Mutating a minibinder against region 4 of sigma-70

The target is sigma-70 region 4: METHQIKKRGIDLTEKELGQMHYLNREIEKLNEELSWMECKSMIKSPLLTGMPFGTGVSDKTADYAVRMEEIRELIDLSIKKLLHTRAEIERFLQEIEDPELRLIIRLRSINNLGWQEIGEELGMDRRTASRKYQRFCEEKLA

The starting design is a 64-residue minibinder: MRRRRFFFEGDPELEREALELLYELYEKFRGRNPSELFFLIKYFNTMPPEEYAEFIRFLRRLLA

Co-folded model of the target and the binder:
Amino acid sequence: METHQIKKRGIDLTEKELGQMHYLNREIEKLNEELSWMECKSMIKSPLLTGMPFGTGVSDKTADYAVRMEEIRELIDLSIKKLLHTRAEIERFLQEIEDPELRLIIRLRSINNLGWQEIGEELGMDRRTASRKYQRFCEEKLA
Amino acid sequence: MRRRRFFFEGDPELEREALELLYELYEKFRGRNPSELFFLIKYFNTMPPEEYAEFIRFLRRLLA
Repeated sequence: METHQIKKRGIDLTEKELGQMHYLNREIEKLNEELSWMECKSMIKSPLLTGMPFGTGVSDKTADYAVRMEEIRELIDLSIKKLLHTRAEIERFLQEIEDPELRLIIRLRSINNLGWQEIGEELGMDRRTASRKYQRFCEEKLA
Repeated sequence: MRRRRFFFEGDPELEREALELLYELYEKFRGRNPSELFFLIKYFNTMPPEEYAEFIRFLRRLLA
């Protein structure tokens, strides 16, 4: 039988990693909103509204929107990769925790982003008890 | 309709398999339709564990 041995990480690094999914989800949501807004603007434009005068040269805002939209798509793509990585790291980390109650507290907090009252309701404990168990675990990860 | 229940942990092998398939989907569709992949990841994070096997079959069809 092989025992999986994972050295405990420093509390700041691991706690920061456990909290990252919330911020990554929010970042991707805002980038998606920006992309949708730019797509809408690129569809509404007209030569008169984009500053293209009758009988004169060229003003091509379509290429500008296309370039900016592609840049935003790349940012979303990179953020999704980081989100997948973080989700997988948390899953591996949870599999090393022997206490099933603690695993559920961490999962509900770090993956599902539930508030402490919601976690308490799910697990049948007071919200302050859930929060304290989580914080104690994070503090104890330092050897 | 009930809220999601998380008291029953899913099979760790199914969790790992789903995450591997999501990564394969990311690689296959890199730079295309990122909103749809983001939705699938959020859906996976919130689904009850008893739905994992069906979700995995769905992901395999997308990769086929």

The site is mostly helical. A hydrophobic patch formed by target Ile76, Ile80, Leu83 and Leu84 meets the binder's first two helices, with charged target residues such as Glu29, Asp77, Arg87 and Glu91 around it. The binder's N-terminal loop reaches toward target Leu108, Asn112 and Glu122. Every structure and outcome below is a computed prediction, untested by experiment. Each candidate is made from the current lead, which to begin with is the starting design.

Predicted affinity following F7W and E9D turns out about unchanged, so neither is kept. Both sit in the binder's N-terminal loop. The larger ring at position 7 trades target Glu122 for Arg107, while the shorter acid at position 9 loses its salt bridge to target Arg103 and its contact with Leu104. New hydrogen bonds from binder Tyr23 and Tyr26 to the target backbone may compensate.

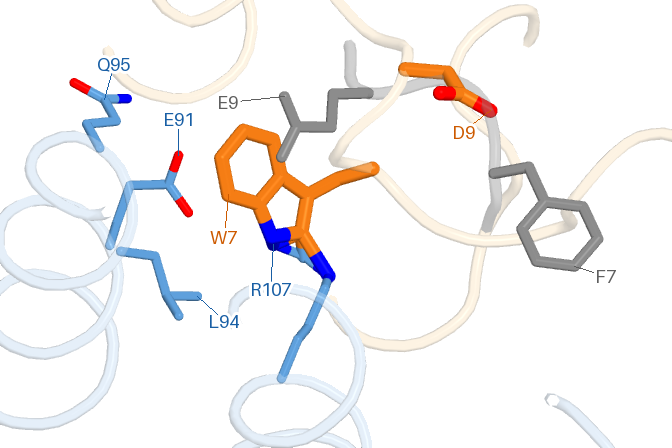
F7W and E9D, with the old binder overlaid on the new pose, old side chains in gray, new ones in orange, and target Glu91, Leu94, Gln95 and Arg107 in blue. Throughout, dashed lines are the polar contacts of just the one model drawn; the discussion ignores those that don't recur across predictions.

Computed against the current lead, E15A with K42I is negative for binding. In helix 1, alanine gives up the glutamate's salt bridges to target Arg87 and Arg107, though it also removes a like charge beside Glu91. In helix 2, isoleucine loses the lysine's bridge to target Glu29 and only grazes Asn25. Either loss could be responsible.

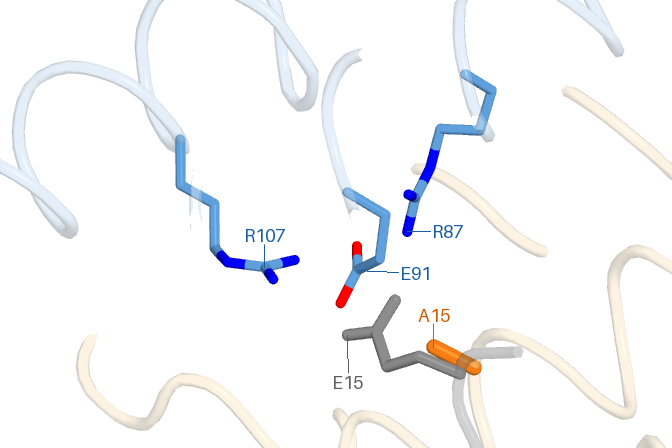
E15A beside target Arg87, Glu91 and Arg107.

The predicted effect of P12N, Y26K and R30L on binding is severely detrimental. The binder cannot be placed reliably, so only the old contacts offer clues. Its Pro12 rests on target Gln95 and its Arg30 hardly reaches the target, whereas its Tyr26 hydrogen-bonds to target Asp77 and lies against Lys81 and Leu84. Losing that helix 1 ring is the likeliest cause.

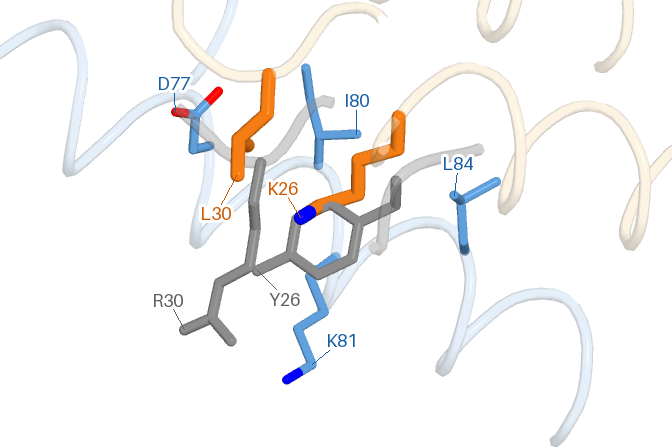
Y26K and R30L near target Asp77, Ile80, Lys81 and Leu84.

With K42E and F44V, the binder is expected to underperform the current lead badly, and again no dependable pose emerges. Reversing the charge at position 42 would turn attraction to target Glu29 into repulsion, while valine removes the helix 2 ring that lies against target Arg87.

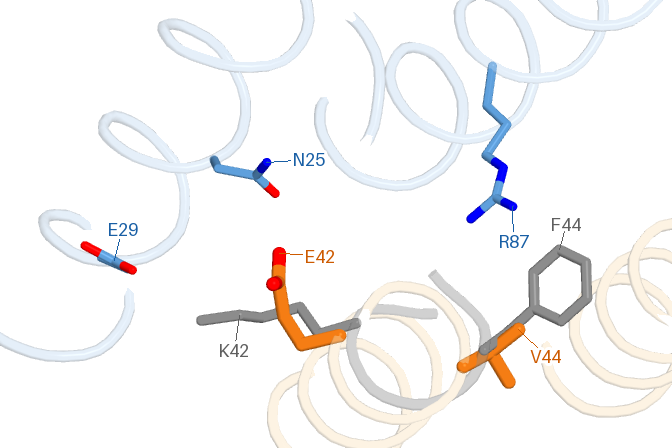
K42E and F44V with target Asn25, Glu29 and Arg87.

When it comes to R4K and K42F, modelled binding gets worse. The loop lysine makes fuller contact with target Glu122 than the arginine does, but phenylalanine cannot pair with target Glu29 and merely brushes Asn25. All three replacements of binder Lys42 remove its positive charge, which suggests that the bridge matters, although none is tested alone.

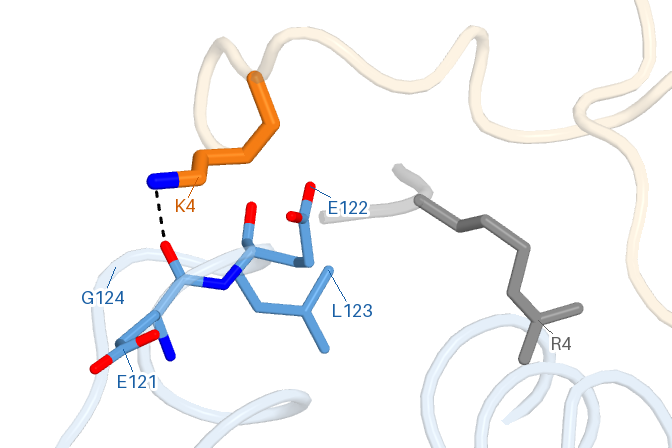
R4K near target Glu121, Glu122 and Leu123, with the old binder overlaid on the new pose.

Predicted affinity following F6W and Y26H turns out lower. The loop ring at position 6 leaves target Leu108 and Asn112 for Glu101 and Leu123. Histidine at position 26 bonds to the backbone of target Asp77 in place of its side chain, and touches Ile80 but no longer Leu84. Its smaller, more polar ring may cover the patch less well.

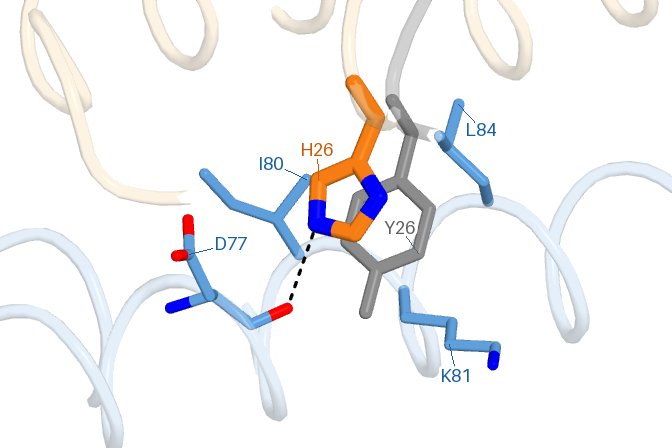
Y26H against target Asp77, Ile80, Lys81 and Leu84.

The computed outcome for P12R, Y26F and R57E is negative for binding. Phenylalanine preserves the packing at position 26 but lacks the hydroxyl that bonds to target Asp77. Binder Arg12 still touches target Gln95 but brings a positive charge near target Arg103, which loses its bridge to binder Glu9. Position 57, in helix 3, has no lasting contact either way.

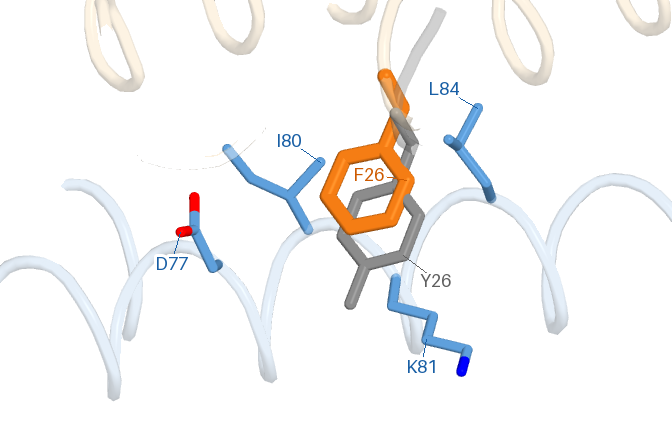
Y26F beside target Asp77, Ile80, Lys81 and Leu84.

The modelled effect of Y26Q, P34V and F44L on binding is strongly detrimental. Glutamine keeps a hydrogen bond to target Asp77 but loses Leu84, hinting that the bond is only part of what tyrosine offers. Valine, early in helix 2, adds target Asp77 to the proline's contact with Ile76. Leucine still meets target Arg87, though without an aromatic face to offer it.

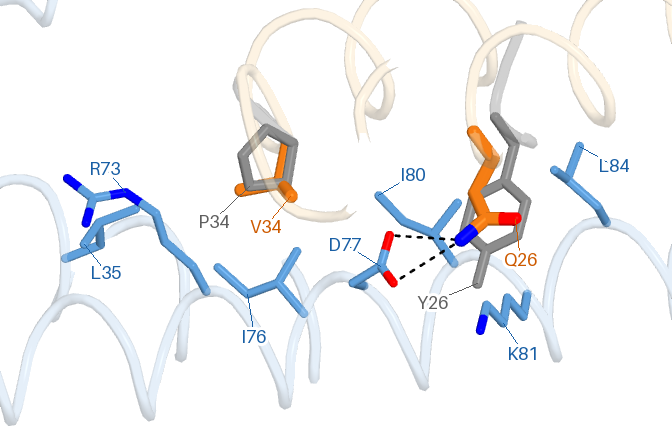
Y26Q and P34V among target Arg73, Ile76, Asp77, Ile80, Lys81 and Leu84.

With F6Y and L37I, the binder is predicted to perform like the current lead, so the starting design stays. Tyrosine retains target Leu108 and Asn112 and adds Leu114 and Glu122, while isoleucine in helix 2 sits on target Ile80 just as leucine does. Both mutations are conservative, and the extra contacts bring no clear gain.

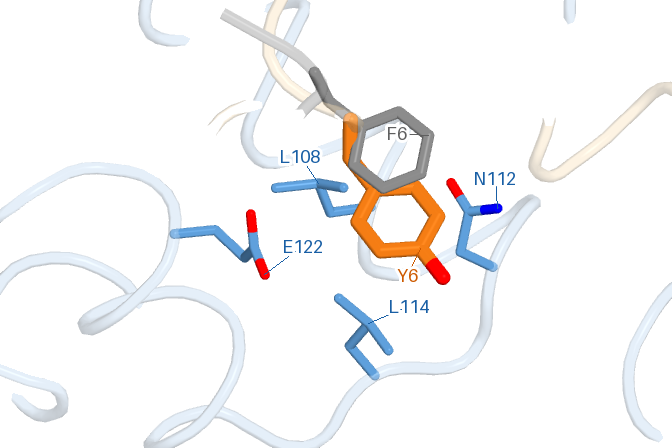
F6Y with target Leu108, Asn112, Leu114 and Glu122.

As for L22A and F38K, predicted binding gets much worse, with no trustworthy pose. In the lead, binder Leu22 touches target Leu84, and binder Phe38 nestles among target Asn25, Ile28, Glu29, Ile80 and Leu83. Trimming the first and putting a charge into the second's partly hydrophobic pocket probably undermines the core of the interface.

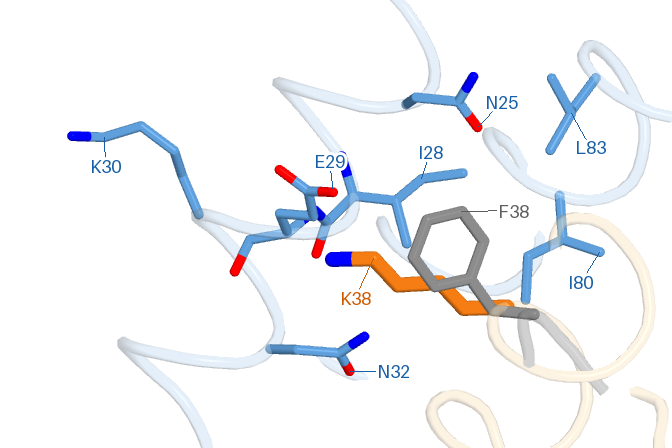
F38K overlaid on the earlier design's pose, near target Asn25, Ile28, Glu29, Ile80 and Leu83.

Predicted affinity following E15R and P34L turns out higher, and this candidate becomes the current lead. Arginine gives up the bridges to target Arg87 and Arg107 and now sits near their like charges, but it turns repulsion from target Glu91 into a salt bridge. Leucine extends the proline's contact with target Ile76 to Asp77 and Ile80, though binder Gly31 loses its backbone bond to that aspartate. Better coverage of the patch, the new charge pair or both could explain the gain.

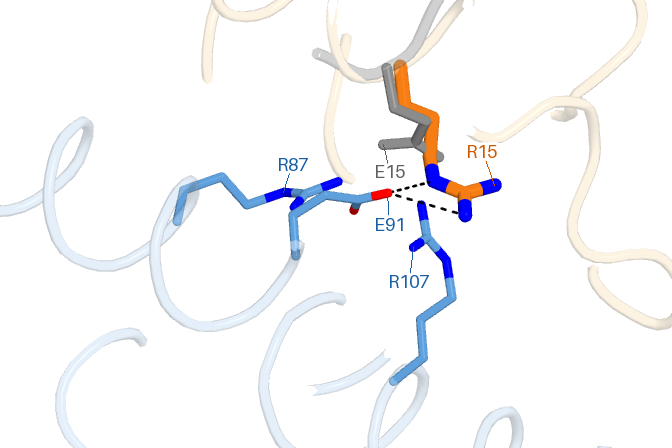
E15R among target Arg87, Glu91 and Arg107.

Computed against that lead, F6W with Y23F is positive for binding, and both are carried forward. Binder Tyr23, in helix 1, bonds to the backbone of target Leu84 and His85; phenylalanine instead lies against both and Ala88. Tryptophan keeps only target Glu122 from a wider set of contacts, and binder Arg16 gains a hydrogen bond to target Gln95. Since F6W also appears in a losing candidate, its companion mutation or the changed lead may make the difference.

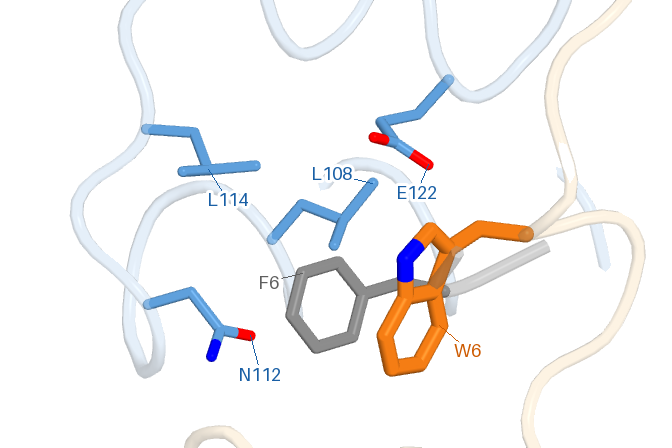
F6W beside target Leu108, Asn112, Leu114 and Glu122.

The predicted effect of R15D and L19Q on binding is heavily detrimental. Aspartate restores the bridges to target Arg87 and Arg107 but again puts an acid beside Glu91. One helical turn along, glutamine swaps the leucine's packing against target Arg87 and Glu91 for contact with Ala88 and a bond to the Leu84 backbone. The new polar contacts apparently cannot repay what is lost.

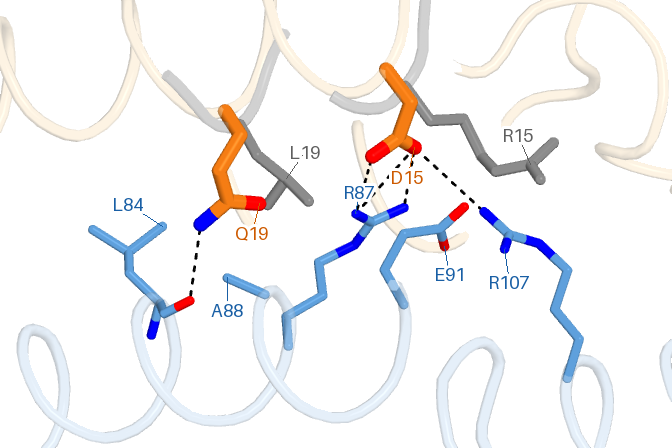
R15D and L19Q with target Leu84, Arg87, Ala88, Glu91 and Arg107.

With E9Q and F44W, the binder is expected to fall far short of the current lead. Neutral glutamine still touches target Arg103 but loses the salt bridge, along with its contact to Leu104. Tryptophan remains on target Arg87. Because the earlier E9D candidate loses the same bridge at no clear cost, extra bulk at position 44 is a reasonable suspect, though the contacts do not establish it.

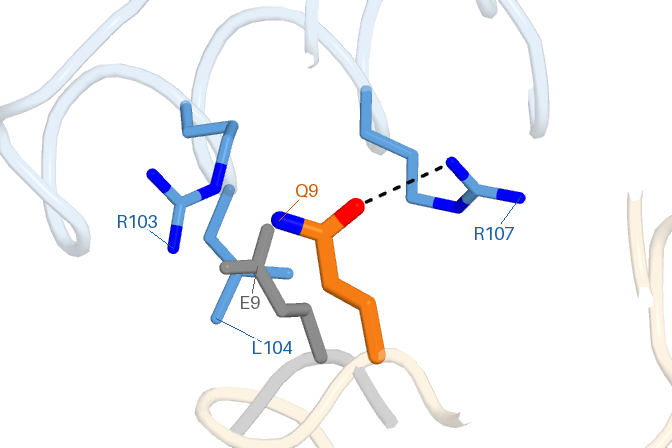
E9Q near target Arg103, Leu104 and Arg107.

When it comes to R4K, R16Q and Y26I, modelled binding gets far worse. Position 4 has no stable contact before or after, while glutamine at 16 lets go of target Gln95. Isoleucine reaches target Ile80, Lys81 and Leu84 but cannot hydrogen-bond to Asp77. A new bridge from binder Glu27 to target Lys81 seems too little to offset this.

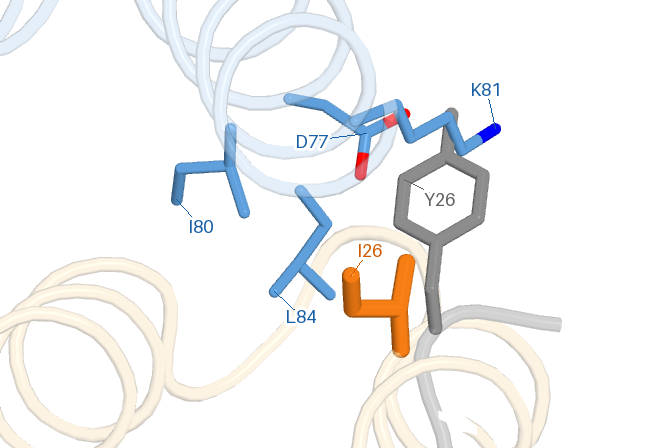
Y26I against target Asp77, Ile80, Lys81 and Leu84.

Predicted affinity following L25I, F39R and T46R turns out higher, and all three join the current lead. Binder Thr46, in helix 2, only skims target Asn112, whereas the long arginine bonds to the backbone of target Asn112 and Asn113 and forms a salt bridge with Glu118. Binder Arg4 and Arg5 also gain hydrogen bonds to target Glu122. T46R is the likeliest contributor, since positions 25 and 39 make no steady contact, but they could act indirectly.

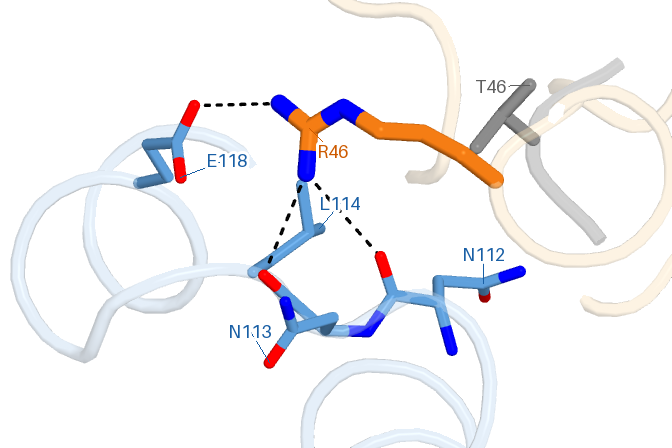
T46R with target Asn112, Asn113, Leu114 and Glu118.

The computed outcome for R5M and N45M is negative for binding. Methionine at 45 keeps the contact with target Met21 and the backbone bond to Asn112, and adds Asn113, but it lacks the amide that bonds to Arg87. In the loop, binder positions 4 and 5 lose their hydrogen bonds to target Glu122, so the cost may arise at either site.

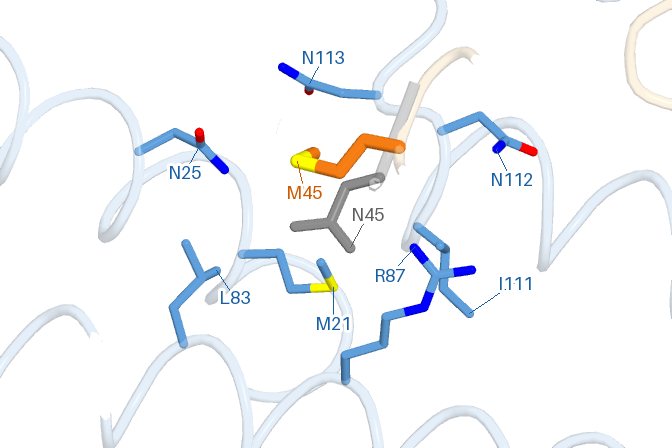
N45M among target Met21, Arg87, Ile111, Asn112 and Asn113.

The predicted effect of Y26W and F44T on binding is sharply detrimental. Tryptophan reproduces the tyrosine's contacts, including its hydrogen bonds to target Asp77. Threonine replaces ring packing against target Arg87 with hydrogen bonds, and the binder's N-terminal loop loses some of its hold. That points toward position 44, although an unchanged set of contacts does not prove that tryptophan fits equally well.

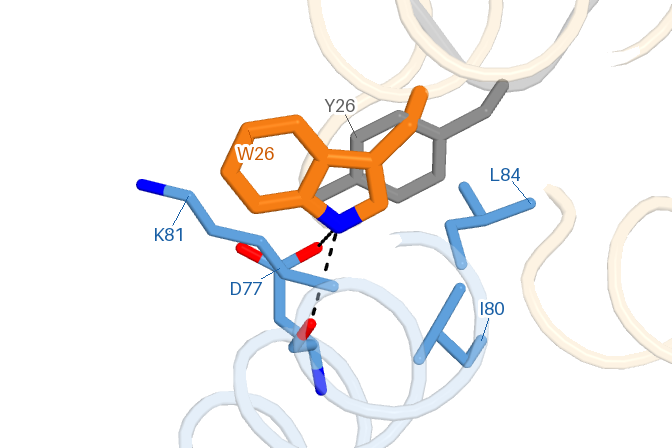
Y26W beside target Asp77, Ile80, Lys81 and Leu84.

The best design carries F6W, E15R, Y23F, L25I, P34L, F39R and T46R. It is predicted to bind far better than the start, with a confidently modelled interface. Its sequence is: MRRRRWFFEGDPELRREALELLFEIYEKFRGRNLSELFRLIKYFNRMPPEEYAEFIRFLRRLLA

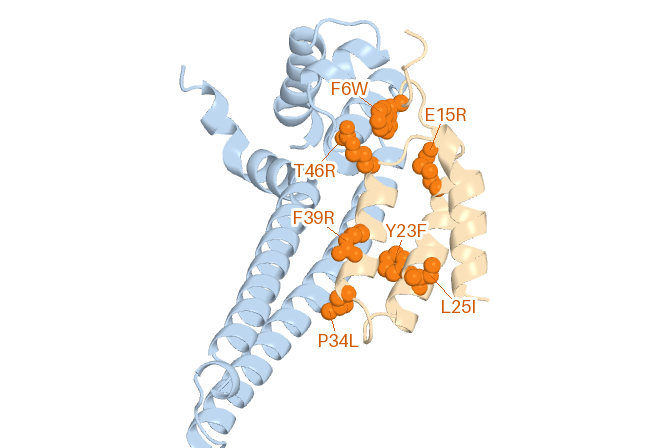
The final complex, with the target in pale blue, the binder in pale orange and the side chains that differ from the start as orange spheres.

For this target, the predictions favor hydrophobic coverage of its Ile76, Ile80, Leu83 and Leu84, supplied by binder Phe23, Leu34, Leu37, Phe38 and Ile41. Binder position 26 does best as tyrosine, which combines ring packing with a hydrogen bond to target Asp77, and position 44 as phenylalanine against target Arg87. Every candidate that replaces either fares worse, although mutations always come in groups, so individual preferences remain inferences.

Around that core, the predictions favor matched charges: binder Lys42 with target Glu29, binder Arg15 with target Glu91, binder Arg46 with target Glu118 and, less certainly, binder Glu9 with target Arg103. They also favor keeping binder Leu19 and Asn45 against target Arg87, and the N-terminal loop against target Glu122. On the binder, they argue against a charge at position 38, losing the positive charge at 42, resizing the rings at 26 and 44, and trading hydrophobic packing for extra polar contacts.